Designing an antibody Fv against an HTH cro/C1-type domain-containing protein

The surface covered by the binder is mostly helical and rich in charge. Arginines and lysines dominate it, with a few acidic residues, a short loop and an exposed tyrosine among them. It belongs to an HTH cro/C1-type domain-containing protein, and the binder is an antibody Fv with a heavy chain (HC) and a light chain (LC).

Target sequence: MARSRNRTYSRYTQHALNLLGSLLRASRIERKVSTQALAERAGISRDLLYRIEKGDPRCEIGVVFELAAILGVSLFEPDVGALQKHGREIEDRLTLLPKTVHAPRDEVKDDF

Starting design: VH: EVKLVESGGGLVQPGGSLKLSCAASGITFSDYAMSWVRQTPEKRLEWVAYISSSDGTKYYPDTVKGRFTISRDNAKNSLYLQMSSLRSEDTAMYYCAREGSGGDDDRGMDVWGAGTTVTVSS VL: DIQMTQSPSSLSASLGGKVTITCKASQDVVDDLAWYQHKPGKGPRLLIQYANKLLPDIPSRFTGSGSGRDYSFSISNLEPEDIAIYYCLQYDDLFTFGGGTQLEIK

Numbering runs sequentially along each chain rather than by an antibody scheme. Binder residues carry HC or LC, and unprefixed residues are the target's. All structures and outcomes here come from comparing computer predictions, and none is measured. Each design is made from, and judged against, the best so far, called the reference.

Design 1. The swap is HC G108T in CDR-H3, where the glycine only grazes R46. Predicted affinity increases, and this design becomes the reference. The threonine is scarcely more involved with R46, but hydrogen bonds appear nearby: the HC D106 backbone and LC Y91 reach Q36, and the HC R107 backbone reaches R46. Threonine is less flexible than glycine, so it may help by settling the loop.

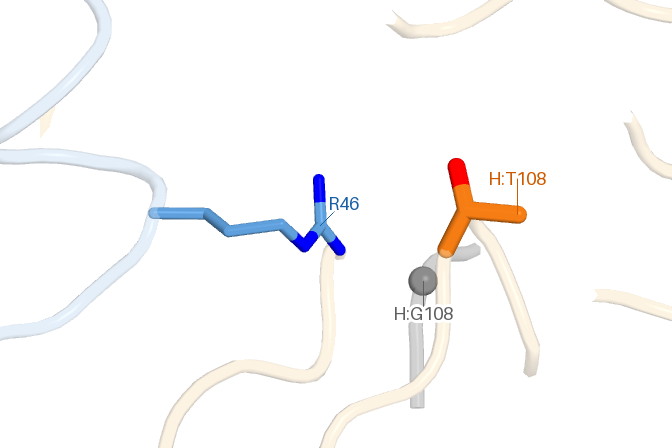
HC G108T beside R46, with the old side chain in gray, the new one in orange and the target's residues in blue. The close-ups each come from a single predicted structure, whose polar contacts are dashed; the text counts only contacts that most of the models share.

Design 2. HC G56S is combined with LC Y91K/F95L. HC G56 in CDR-H2 brushes R5. In CDR-L3, LC Y91 lies against Q36 and R46 and hydrogen-bonds to Q36 and, through backbone, to Y50, while LC F95 rests on Y50. The design scores far below the reference, with no reliable placement on the target. A lysine beside R46 could be repelled, but the swaps cannot be separated here.

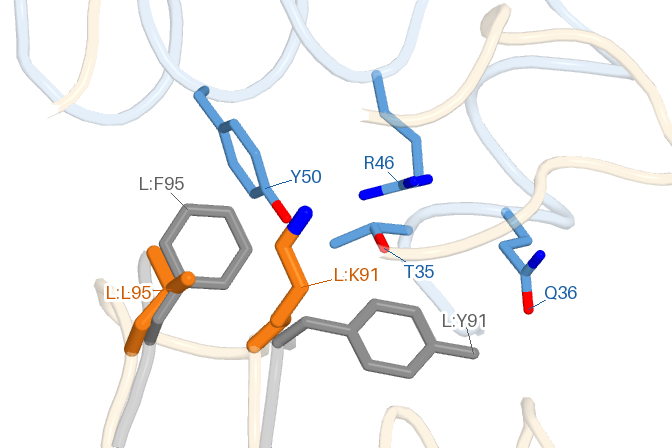
LC Y91K/F95L laid onto the earlier pose, with Q36, R46 and Y50.

Design 3. LC F95L is now tested alone, replacing the ring that rests on Y50. The predicted loss is large, and the binder's position is again uncertain. This swap could therefore account for design 2 by itself. Leucine is hydrophobic too, so the flat aromatic shape probably matters, either against Y50 or in supporting the neighbouring loops.

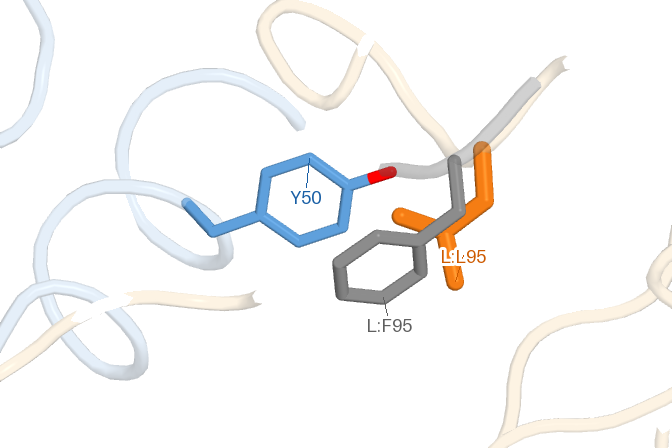
LC F95L next to the target's Y50.

Design 4. In LC D28S/Y50V, the CDR-L1 aspartate touches I29 and forms a salt bridge with K32, and the CDR-L2 tyrosine leans on S34. The result is expected to be a much weaker binder, and no dependable pose emerges. Serine cannot pair charges with K32 and valine has little reach, so either swap could be responsible.

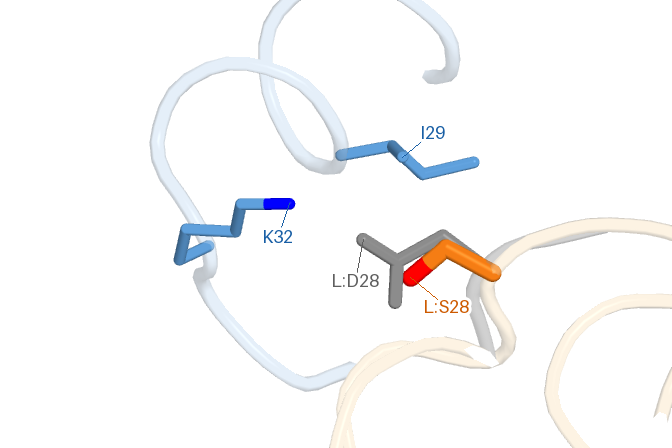
LC D28S laid onto the earlier pose, near I29 and K32.

Design 5. The swaps are LC Y50Q/D92E. LC Y50 leans on S34, while LC D92 in CDR-L3 forms salt bridges with R25 and R28 and a backbone hydrogen bond with R25. The pair scores above the reference and is carried forward. LC Q50 hydrogen-bonds to S34 and Q36. LC E92 keeps the salt bridges and packs against R28 and I29, although it comes near the like-charged E53, and LC D93 gains a salt bridge with R25. A polar amide plausibly suits the polar patch and a longer acid the arginines, but neither can be credited alone.

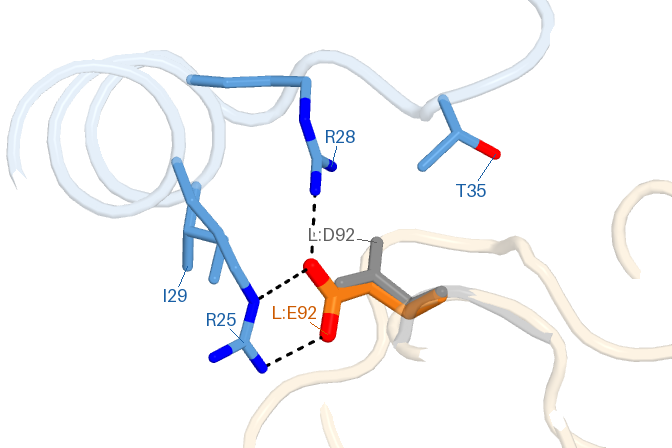
LC D92E among R25, R28, I29 and T35.

Design 6. HC D55Q is paired with LC D32H. HC D55 in CDR-H2 forms a salt bridge with R51 but sits near the like-charged D56. LC D32 in CDR-L1 fits against S34 and T35, hydrogen-bonding to the side chain and backbone of T35. Predicted affinity decreases sharply, leaving no trustworthy pose. Both swaps take acids away from a basic surface, and histidine may also be too bulky beside T35.

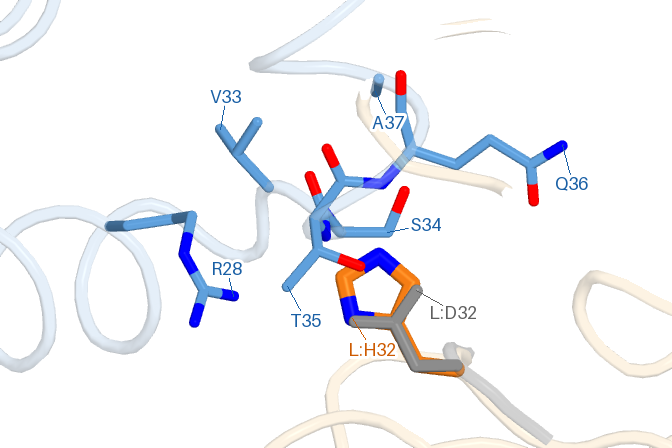
LC D32H laid onto the earlier pose, with R28, S34, T35 and Q36.

Design 7. Next come HC D104Y and LC D32S. HC D104 in CDR-H3 lies near the like-charged E40, and LC D32 holds T35. Together they are expected to hurt badly. HC Y104 packs against E40 and makes a backbone hydrogen bond with Q36, but LC S32 hardly reaches S34 or T35. Elsewhere, LC Y91 and LC L94 gain contacts, while HC A33 and the HC S53 backbone let go of D47 and HC Y50 stops packing on the target's Y50. The losses at T35 and D47 seem to outweigh the additions.

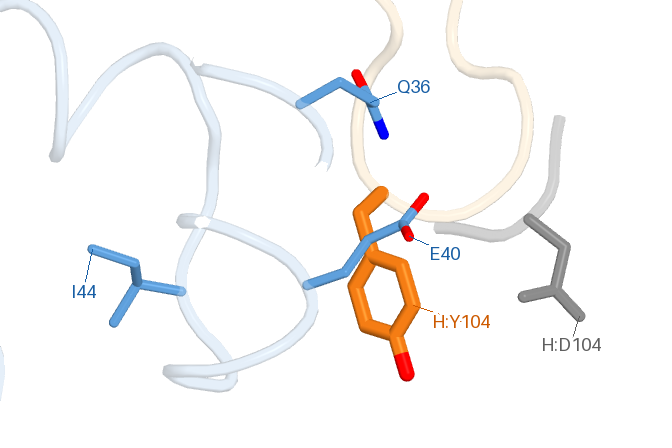
HC D104Y with Q36, E40 and I44, the old binder laid onto the new pose.

Design 8. This design carries HC T57F and LC E92H. HC T57 in CDR-H2 rests on R51 and hydrogen-bonds to D56, and LC E92 pairs with R25 and R28. It scores well below the reference, a large drop, and cannot be placed with confidence. Histidine lacks the negative charge for those arginines, and phenylalanine lacks the hydroxyl for D56, so both are suspects.

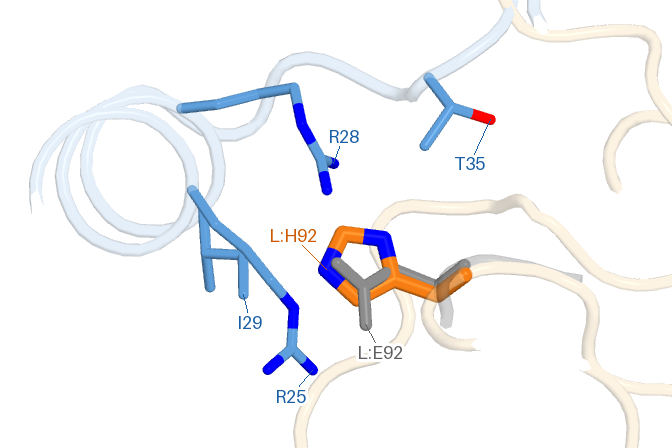
LC E92H laid onto the earlier pose, facing R25, R28 and I29.

Design 9. HC T57F appears on its own, replacing the threonine that touches R51 and D56. A large predicted loss follows, again without a settled pose, so design 8 says little about LC E92H. In this background the ring may fit too poorly to repay the lost hydrogen bond.

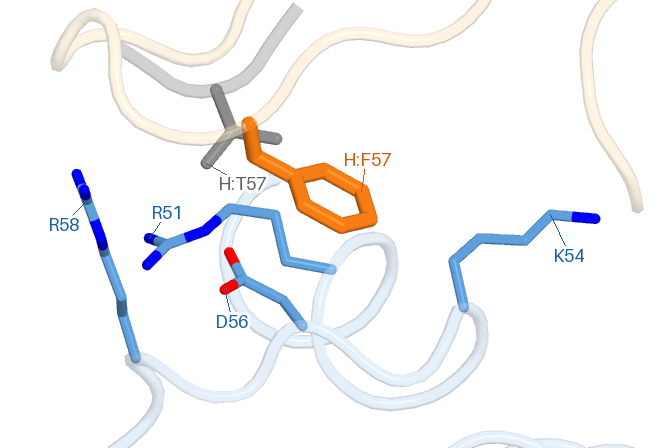
HC T57F beside R51, K54, D56 and R58.

Design 10. The swaps are HC Y50R/D55S/D106W. HC Y50 in CDR-H2 hydrogen-bonds to D47 and lies against the target's Y50. HC D55 pairs with R51, and HC D106 pairs with R46 while its backbone bonds to Q36. The combination is expected to be a far weaker binder, and its pose is unresolved. Removing acids and adding an arginine probably suits this basic surface poorly, though no single swap is isolated.

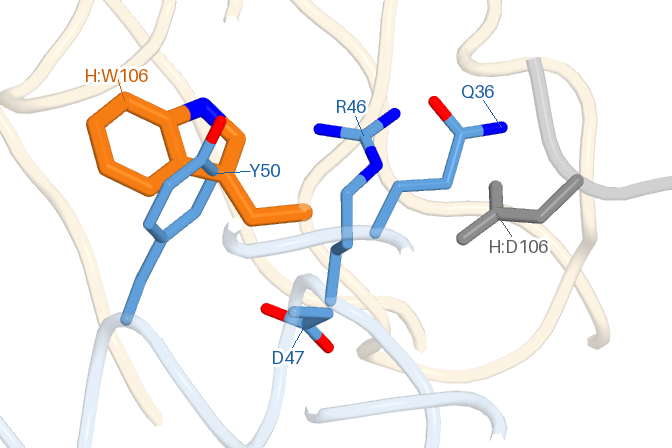
HC D106W laid onto the earlier pose, with Q36, R46, D47 and Y50.

Design 11. HC D55Q returns, this time with LC D32N, so the aspartates at R51 and T35 both become amides. Predicted affinity decreases steeply, and no convincing pose is found. Asparagine is about the size of aspartate, so bulk alone is unlikely to explain this result. Charge looks important, but it could be needed at either position.

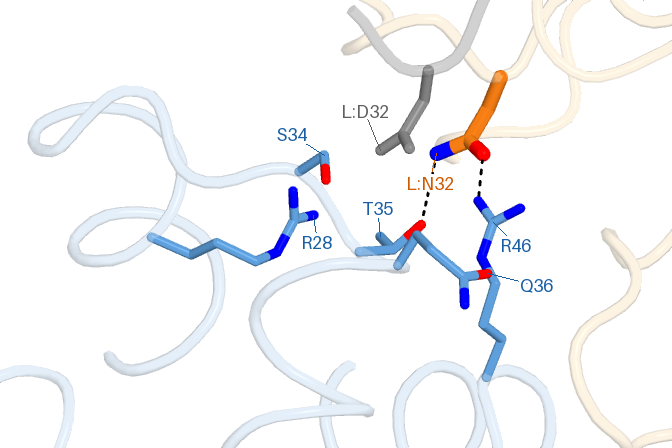
LC D32N near R28, S34, T35 and Q36.

Design 12. HC T57F/D104K is joined by LC L94M. HC T57 touches R51 and D56, HC D104 sits near E40, and LC L94 in CDR-L3 rests on K54. The outcome is a predicted gain, making this the new reference. HC F57 spreads across R51, K54 and D56, LC M94 packs against Y50, and HC K104 only skims E40. Hydrogen bonds from HC S52 to D47 and from the HC D106 backbone to Q36 disappear, as does the close approach of HC D55 to D56. Relief of repulsion and new packing may both contribute. Since HC T57F alone scores poorly, its effect evidently depends on one or both companion swaps.

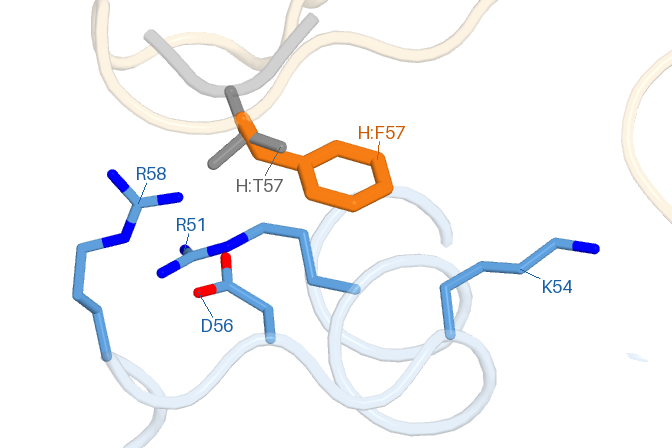
HC T57F with R51, K54, D56 and R58 around it.

Design 13. HC Y50A/T108S is combined with LC E92G. HC Y50 engages D47 and the target's Y50, HC T108 grazes R46, and LC E92 pairs with R25 and R28. Shortening all three is expected to hurt greatly, and the binder has no clear placement. The missing ring and acid are the likeliest causes, although the serine could also loosen CDR-H3.

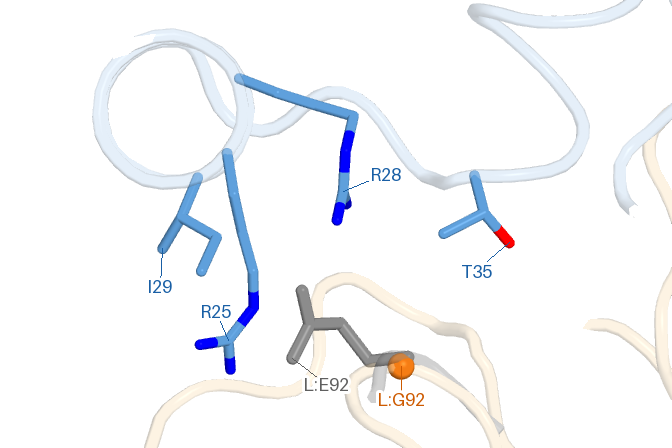
LC E92G laid onto the earlier pose, opposite R25, R28 and I29.

Design 14. The single swap HC D106S replaces an aspartate that packs against Q36 and R46 and forms a salt bridge with R46. The design scores below the reference. The serine barely reaches either residue, and new contacts from HC Y59 and LC M94 to K54 do not compensate. This suggests that the charge pair with R46 is worth keeping.

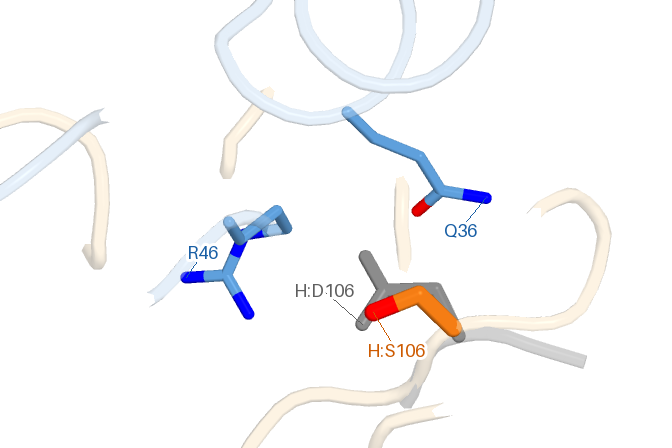
HC D106S beside Q36 and R46.

Design 15. In LC D32T/Y91L, the aspartate holds S34 and T35, while the tyrosine lies against R46 and makes a backbone hydrogen bond with Y50. The predicted loss is severe, with no credible pose. Threonine lacks the carboxylate that accepts hydrogen bonds from T35, and leucine offers the arginine no aromatic face. Either could explain the result.

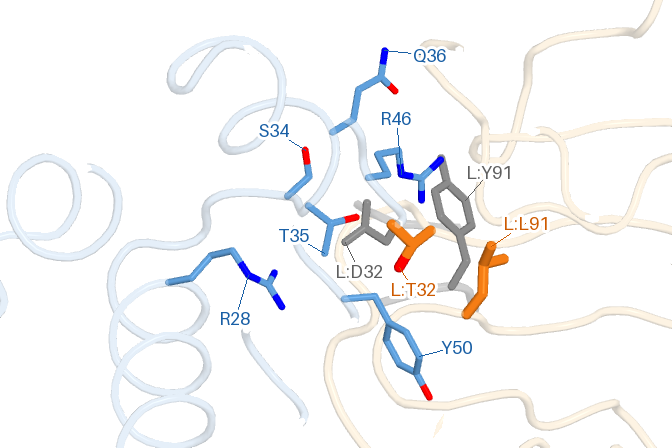
LC D32T/Y91L with S34, T35, R46 and Y50.

Design 16. The swaps are HC F57Y/G102V. The phenylalanine covers R51, K54 and D56, and the CDR-H3 glycine just brushes S45. Predicted affinity decreases. HC Y57 keeps R51 and D56 but loses K54, while HC V102 now packs against S45. The hydroxyl may shift the ring, or valine may strain a loop that needs glycine's flexibility.

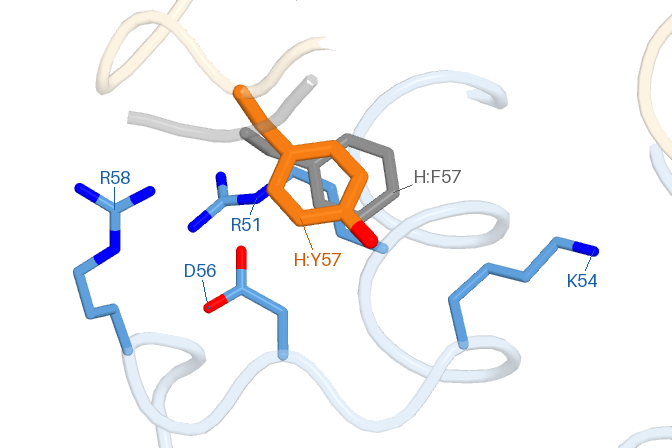
HC F57Y near R51, K54, D56 and R58.

Design 17. HC G56T/D106S changes a glycine that lightly touches R58 and the aspartate paired with R46. It scores far below the reference and gives no reliable pose. The drop exceeds that of HC D106S alone, so the threonine appears to add harm. The glycine's faint contact does not explain this, but the CDR-H2 turn may need its backbone freedom.

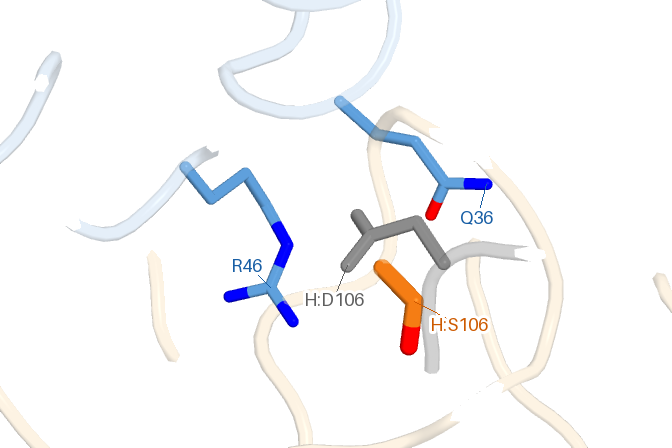
HC D106S laid onto the earlier pose, with Q36 and R46.

Design 18. LC Q50S shortens the glutamine that hydrogen-bonds to S34 and Q36. Predicted affinity is essentially unchanged, and the reference stays. The serine keeps a hydrogen bond to Q36 and gives up S34, while LC Y91 and the HC D106 backbone regain bonds to Q36. These changes seem to balance.

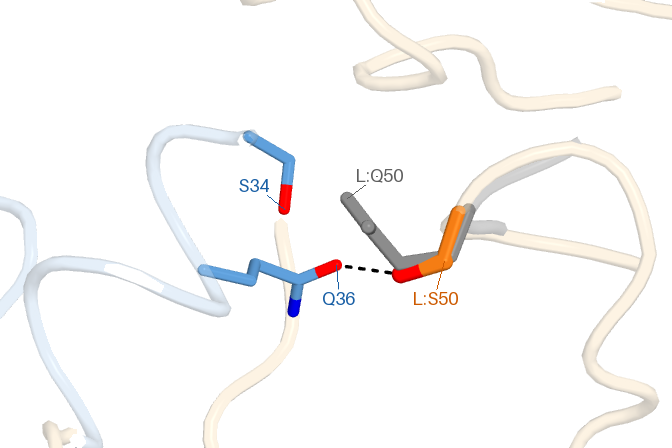
LC Q50S next to S34 and Q36.

The best overall is design 12, which scores far above the start and has a confidently predicted interface. It carries HC T57F/D104K/G108T and LC Y50Q/D92E/L94M.

Final design: VH: EVKLVESGGGLVQPGGSLKLSCAASGITFSDYAMSWVRQTPEKRLEWVAYISSSDGFKYYPDTVKGRFTISRDNAKNSLYLQMSSLRSEDTAMYYCAREGSGGKDDRTMDVWGAGTTVTVSS VL: DIQMTQSPSSLSASLGGKVTITCKASQDVVDDLAWYQHKPGKGPRLLIQQANKLLPDIPSRFTGSGSGRDYSFSISNLEPEDIAIYYCLQYEDMFTFGGGTQLEIK

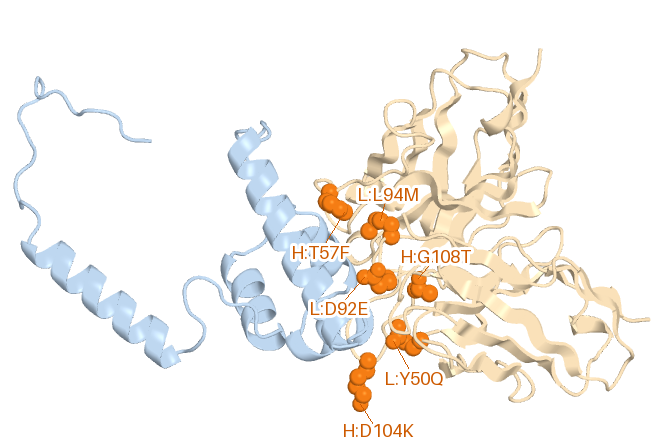
The whole final complex, with the target in pale blue, the binder in pale orange and the side chains that differ from the start as orange spheres.

The predictions favor acids facing this target's basic residues: LC E92 and LC D93 at R25, R28 and K54, LC D28 at K32, and HC E99 and HC D106 at R46. Of these, only HC D106 is tested alone. They also favor keeping LC D32 at T35 and HC D55 by R51, although every change there comes with another swap.

Around the target's Y50, D47 and R46, the predictions favor retaining the aromatic HC Y50, LC Y91 and LC F95, with the clearest evidence for LC F95. LC position 50 accepts glutamine or serine as a partner for Q36, and HC position 108 does better with threonine than glycine. HC F57 is favored over R51 and K54 only in the company of HC K104 and LC M94. The changes to avoid are stripping acids from the basic patches, trading those aromatics for smaller or charged side chains and, more tentatively, replacing HC G56 or HC G102 with branched residues.